Designing an antibody Fv against a Butyricimonas DUF1573 domain-containing protein

The target is a DUF1573 domain-containing protein from Butyricimonas: MKLSISYIIILMQCYFLCSCDYIQKKQITTNSQESIPISNLKWKNKIYDFQKVRQDTIITARYTFYNTGDKDLIIQYVNPDCNCTTYQLSKKMIPVNDSAYIELSLNTKNKIGKQHLYTTIKANTKAQMYKLILKGYVEHH

The starting Fv, with heavy (HC) and light (LC) chains each numbered sequentially, is: VH: EVQLQESGPSLVKPSQTLSLTCSVTGDSDTRYYWSWIRKFPGNKLEYMGYISYTESTYYHPSLKSRISITRDTSKNQYYLQLNSVTTEDTATYYCARRDMAYWGQGTSVTVSS VL: DIVLTQSPATLSVTPGDSVSLSCRASQSVDIALHWYQQKSHESPRLLIKYVDERESGIPSRFSGSGSGTDFTLSINSVETEDFGMYFCQQSWDLSFTFGGGTKLEIK

Predicted structure:
Amino acid sequence: MKLSISYIIILMQCYFLCSCDYIQKKQITTNSQESIPISNLKWKNKIYDFQKVRQDTIITARYTFYNTGDKDLIIQYVNPDCNCTTYQLSKKMIPVNDSAYIELSLNTKNKIGKQHLYTTIKANTKAQMYKLILKGYVEHH
Amino acid sequence: EVQLQESGPSLVKPSQTLSLTCSVTGDSDTRYYWSWIRKFPGNKLEYMGYISYTESTYYHPSLKSRISITRDTSKNQYYLQLNSVTTEDTATYYCARRDMAYWGQGTSVTVSS
Amino acid sequence: DIVLTQSPATLSVTPGDSVSLSCRASQSVDIALHWYQQKSHESPRLLIKYVDERESGIPSRFSGSGSGTDFTLSINSVETEDFGMYFCQQSWDLSFTFGGGTKLEIK
């Protein structure tokens, strides 16, 4: 009975502490997400046409954009459609009137023929979502 | 809706510190970058620098040894200090939001003995 | 610093004329080129950002074009309120620079 009461008190304290941390963490995260202001961006280019390459060529495409808004521009994620494409992002947070780029790399080892690949970008803008296009033709060896 | 107003002395003696205030009204959001720009006699505009809402600063390299930009978020005010002024610092001084969409009306400062 | 050279220094025109103002950069500024109007005793007013994006409230008679090093501000059918100074500005570098200006005046 005495050991049972002690374990109940310890378990109640652990449960309460875990619940408090979770609630506080959730509230802080929610407030942070709700407070991200909206900015704007302008793409220099959204389409990269590598025209025609032989198989086993590595294609590197740069997509430049500018923060044309009045707040920090934040790239929330970059998601290529294909695992054949990797990306590098020059900056995640872009100050007003600054530029940044996304660089895509396509390995053509397992590719033949017409290519039309999409990469999805999410940002803190009114439009939120953007599609980048990497296109061209891969020739046989 | 957003309005900026520069204030400070119109006359400063050489070797003194020029101190200007930018007061911002019409927007309660403090998450902006604020710039200082000056216009010399003869219509030459010079970008002086900025302060961010995280208090990060950028200063034009030619001014970096003499300039300080600070803020008071509770008053929504931004401050320019320019040390060791000379007659070459005579100009109209503007504050502006970094996107350059909002400018103050400007304050004329003469550096003279 | 990136030098912006504006030409002509002065344009004398009659209201209703169409004009083009030139800005040339000493090196490429890509599309990071902006245009301002400043009338007598007023602060600069942003007209066009990033070559061709009109700022809110700017009349459609203002337009911009160019890229790299050569940029143009066009005013279709100048109105009497358009007279004043026009400046270009680059934001390619954190050290923003301005052109020397073009004065648009009544003929």

All structures and outcomes here are computed predictions, not laboratory measurements.

Design 1 makes the mutations LC W92K and L94N, and it ranks higher than the start. In CDR-L3, W92 lies against target Y66, which K92 only grazes, while N94 loses the faint contact of L94 with target D98. LC Y50 gains packing against target K42, but the contacts do not clearly explain the improvement. This becomes the running best, the base for further designs until one outranks it.

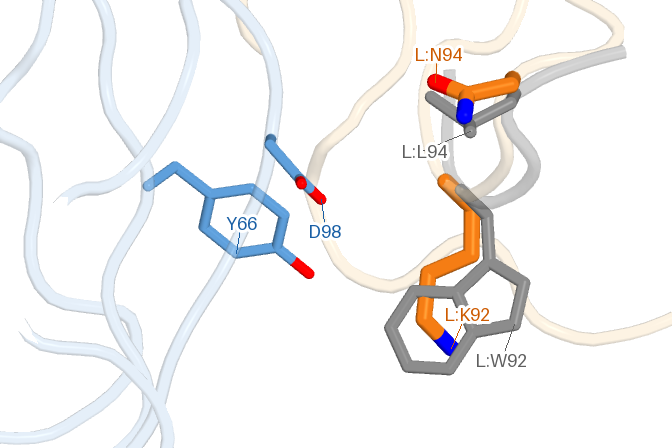
LC W92K and L94N near target Y66 and D98, with old side chains gray, new ones orange and target residues blue. Only one of the repeated predictions is pictured each time, with dashes for its possible hydrogen bonds; the text counts only contacts that most of the models share.

Design 2 introduces HC R97L and R98N, which are expected to hurt badly. In CDR-H3, R97 forms a salt bridge with target D70, and R98 hydrogen bonds to target V96 and N97. The variant cannot be placed reliably on the target. Leucine cannot pair with a carboxylate, a plausible cost, though either mutation could be responsible.

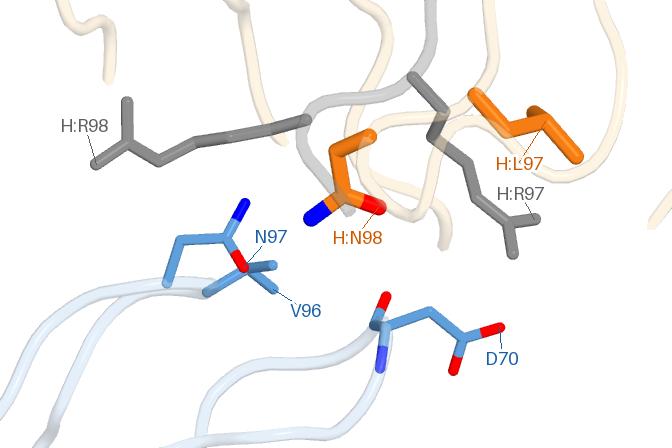
HC R97L and R98N with target D70, V96 and N97.

With LC A32P and E53I in design 3, the modelled interface improves. P32 in CDR-L1 rests against target Y66, as alanine does. In CDR-L2, E53 hardly reaches target K42, whereas I53 packs against target T68. A nonpolar contact may be worth more than a poorly engaged charge, and proline may stiffen its loop. Both mutations join the running best.

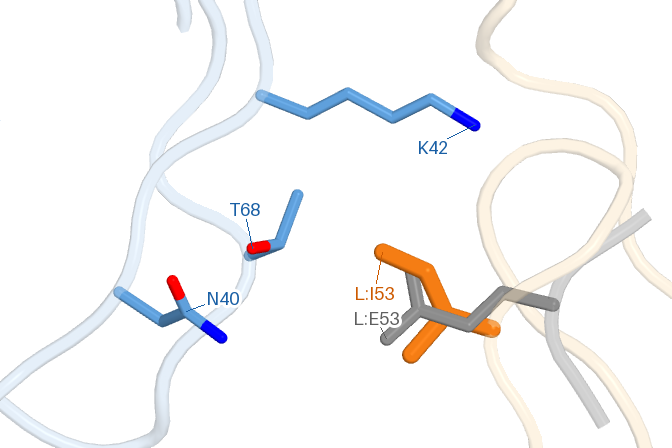
LC E53I with target N40, K42 and T68.

Design 4, carrying LC K49A and V51A, ranks far lower and yields no dependable pose. Framework residue K49 hydrogen bonds to the backbone of target T68, which alanine's side chain cannot do. V51 has no stable target contact, so any effect there is probably on the shape of CDR-L2.

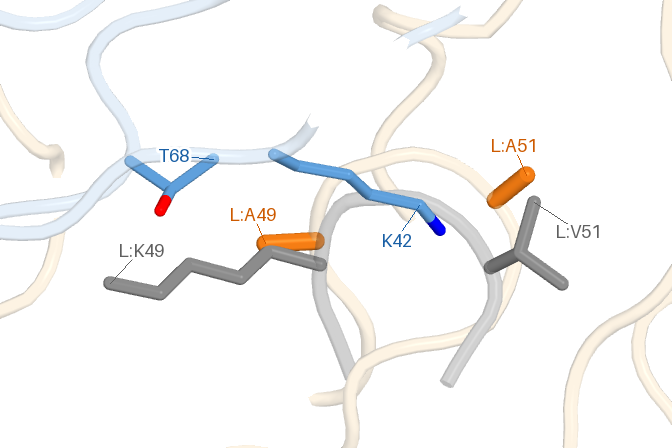
LC K49A and V51A with target K42 and T68.

Design 5 pairs HC Y33S with LC I31T and is expected to reduce affinity greatly. Y33 in CDR-H1 lies against target P95, and I31 in CDR-L1 against target K42 and Y66. The variant's pose is uncertain, but both replacements are smaller and more polar, so lost nonpolar packing is a likely cause.

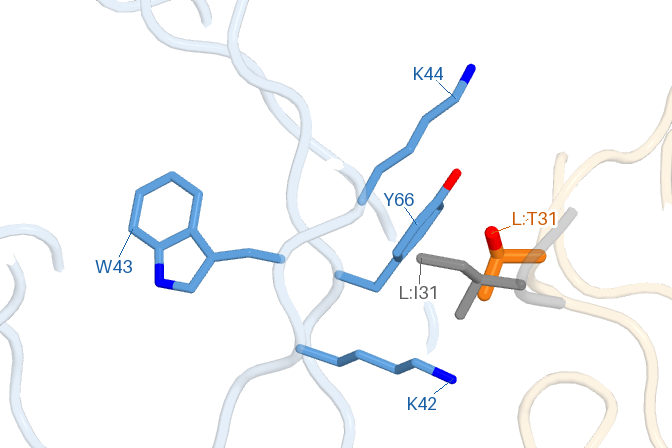
LC I31T with target K42, W43, K44 and Y66.

In design 6, HC Y32L and LC Y50N make the modelled interface deteriorate sharply, leaving no trustworthy pose. HC Y32 hydrogen bonds to target K71 and touches V96. LC Y50 packs against target Y66 and T68 and hydrogen bonds to N97 and, through backbone, K42. Tyrosine offers both a broad ring and a hydroxyl, a combination neither replacement supplies.

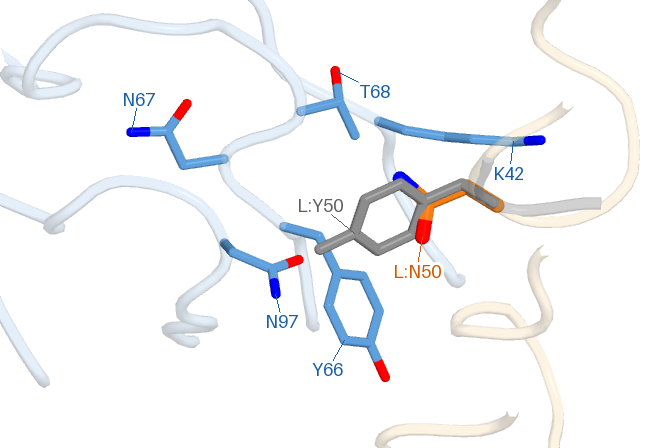
LC Y50N, laid onto the earlier design's pose, with target K42, Y66, N67, T68 and N97.

Design 7 combines HC Y33S with LC I53E and ranks lower. S33 gives up the packing against target P95 and only brushes D72. E53 trades contact with target T68 for a salt bridge to K42, but LC D52 loses its own bridge to that lysine, and LC K49 and Y50 lose backbone hydrogen bonds. A new salt bridge may simply displace an existing one.

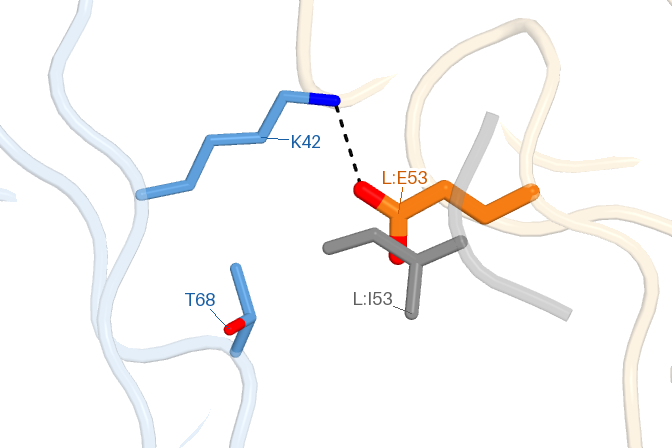
LC I53E with target K42 and T68.

The mutations of design 8, HC R31E and R97Y, are expected to hurt severely. In the running best, R31 of CDR-H1 forms a salt bridge with target D72 and touches M93, while R97 sits at the edge of contact with target D70. No reliable pose emerges. Removing two positive charges and adding a negative one probably suits this acidic loop poorly.

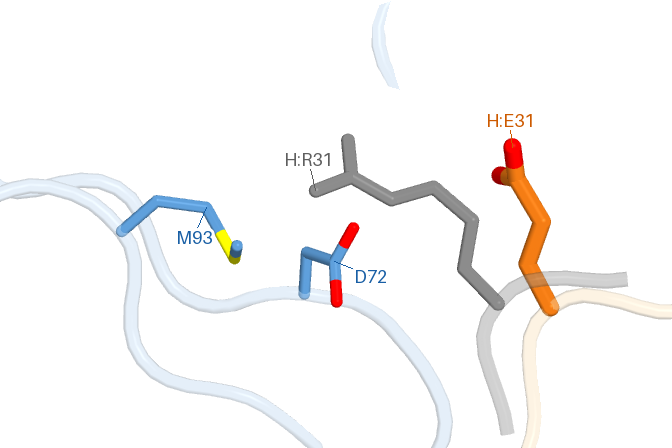
HC R31E, laid onto the earlier design's pose, with target D72 and M93.

Design 9 brings HC R98A and LC I53L, and it is expected to enhance affinity. A98 loses arginine's packing against target N97 but keeps the backbone hydrogen bond, which needs no long side chain. L53 packs against target K42 instead of T68. HC Y33 gains contact with target D72 and V96, and HC D29 with K71, although LC Y50 loses its bond to N97. Trimming the arginine may let CDR-H1 settle closer. The running best takes on both mutations.

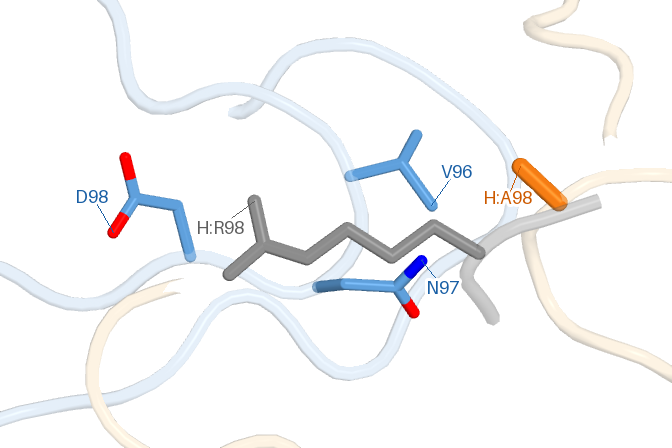
HC R98A with target V96, N97 and D98.

Design 10, with HC Y32T and R97S, ranks much lower. Y32 packs against target D70 and K71 and hydrogen bonds to K71, while R97 bridges to D70. The variant has no well-defined pose, plausibly because both short replacements fail to reach this loop.

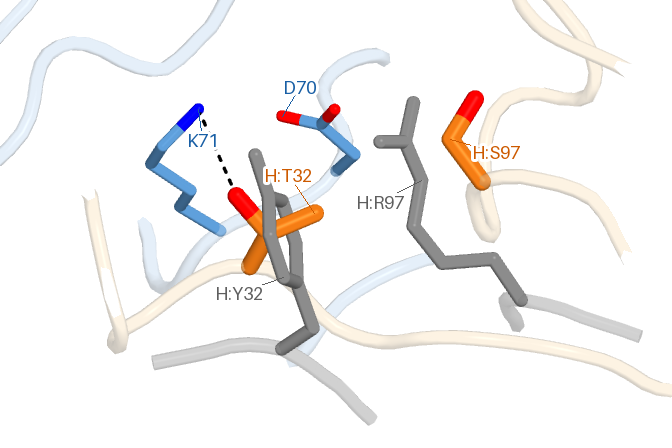
HC Y32T and R97S with target D70 and K71.

Design 11 tries HC R97N with LC P32I, and the modelled interface deteriorates greatly, with no credible placement. Asparagine lacks the charge and length that R97 presents to target D70, and isoleucine may crowd the spot where P32 meets target Y66. Leucine, tyrosine, serine and asparagine at HC 97 all accompany large losses, which points to a need for arginine, though each comes with a second mutation.

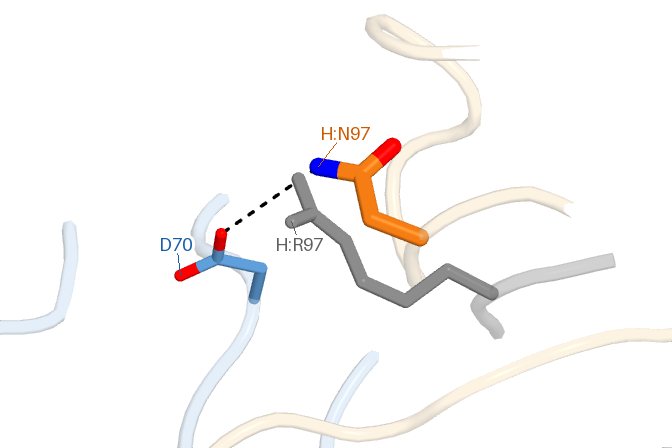
HC R97N with target D70.

HC Y33S and A98R, in design 12, are expected to reduce affinity sharply. Y33 hydrogen bonds to target D72 and packs against D72, P95 and V96, whereas S33 holds no lasting contact. R98 adds packing against target N97 and a salt bridge to D98, but HC D29, R97 and D99 lose packing against target D70 or K71. The added bridge apparently cannot offset these losses.

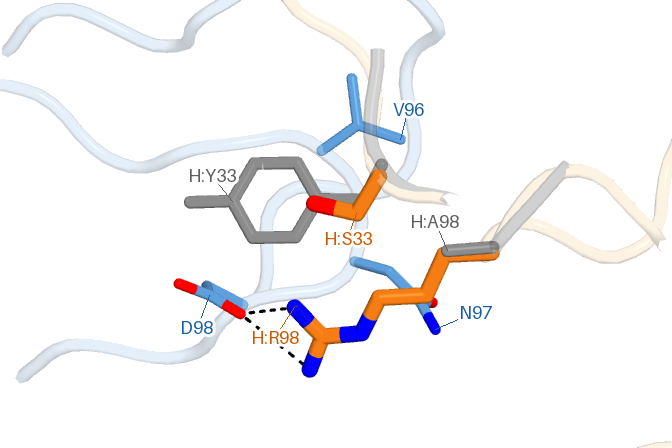
HC A98R and Y33S with target V96, N97 and D98, the old binder laid onto the new pose.

Design 13 contains LC D30A and N94G, and it ranks lower. D30 in CDR-L1 forms a salt bridge with target K44 and a hydrogen bond with Y66, and alanine merely skims both. N94 has only faint contact with target N97 and D98 for glycine to lose, so the missing carboxylate is the likelier cause.

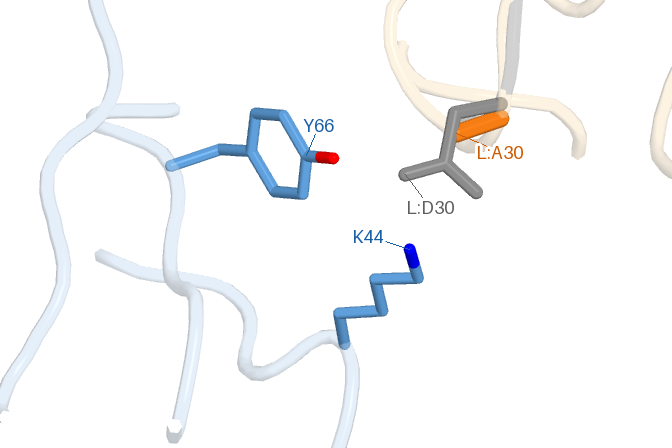
LC D30A with target K44 and Y66.

In design 14, HC Y33R and LC L53V are expected to hurt greatly. R33 forms a salt bridge with target D72 and packs against M93 and P95, but it misses V96, and HC Y53 loses its hold on D72. The shorter LC V53 no longer reaches target K42. Despite new contacts with target V96 and N97 elsewhere, charge pairing does not seem to make up for the disrupted packing.

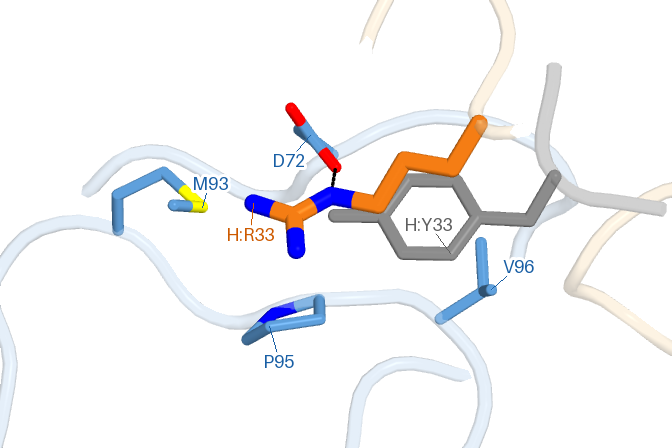
HC Y33R with target D72, M93, P95 and V96.

Design 15 makes HC Y33F and LC P32T, and it ranks far lower. T32 still lies against target Y66. F33 keeps the ring but cannot hydrogen bond to target D72, and it only grazes D72, P95 and V96. HC D29 also loses its salt bridge to target K71. The hydroxyl may hold the ring in place, although the loss of proline could contribute.

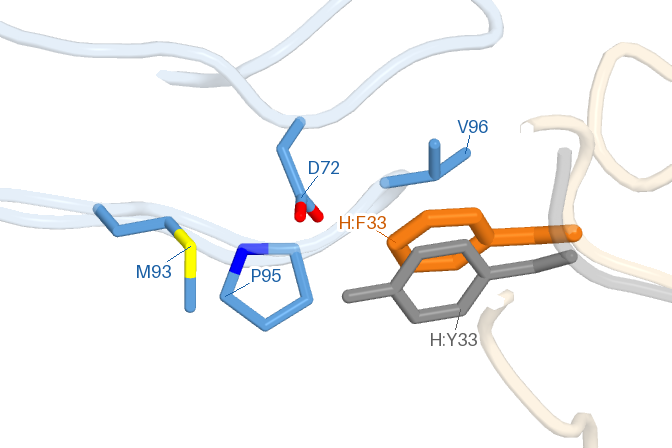
HC Y33F with target D72, M93, P95 and V96.

The overall best is design 9, which carries HC R98A and LC A32P, E53L, W92K and L94N. It ranks far higher than the start, and its predicted interface is moderately confident. Its sequence is: VH: EVQLQESGPSLVKPSQTLSLTCSVTGDSDTRYYWSWIRKFPGNKLEYMGYISYTESTYYHPSLKSRISITRDTSKNQYYLQLNSVTTEDTATYYCARADMAYWGQGTSVTVSS VL: DIVLTQSPATLSVTPGDSVSLSCRASQSVDIPLHWYQQKSHESPRLLIKYVDLRESGIPSRFSGSGSGTDFTLSINSVETEDFGMYFCQQSKDNSFTFGGGTKLEIK

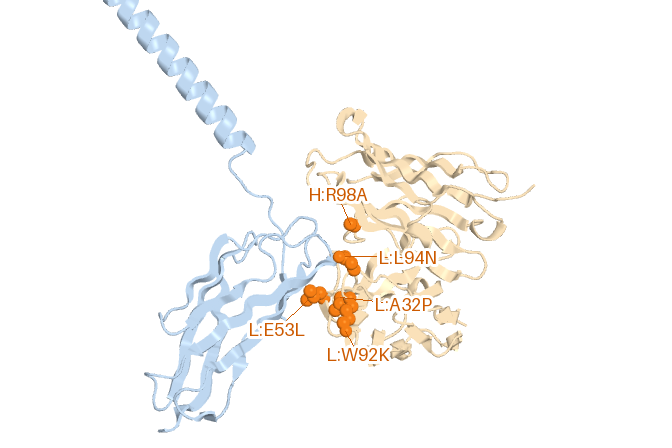
The whole final complex, with the target pale blue, the binder pale orange and side chains that differ from the start as orange spheres.

The predictions favor a binder that holds two patches, though paired mutations leave each position's share uncertain. At the target's D70–K71–D72 loop, they favor arginine at HC 97 for D70, aspartate at HC 29 and tyrosine at HC 32 for K71, and tyrosines at HC 33 and 53 for D72, with Y33 also covering P95 and V96. HC 31 is best not made acidic, and alanine suffices at HC 98 for the backbone bond to target N97.

Around target K42, K44, Y66 and T68, they favor aspartates at LC 30 and 52 for the lysines, packing from LC I31, P32, Y50 and L53, and lysine at LC 49 for the T68 backbone. They disfavor replacing the contact tyrosines, removing the charge at HC 97, and adding salt bridges at the expense of existing packing and hydrogen bonds.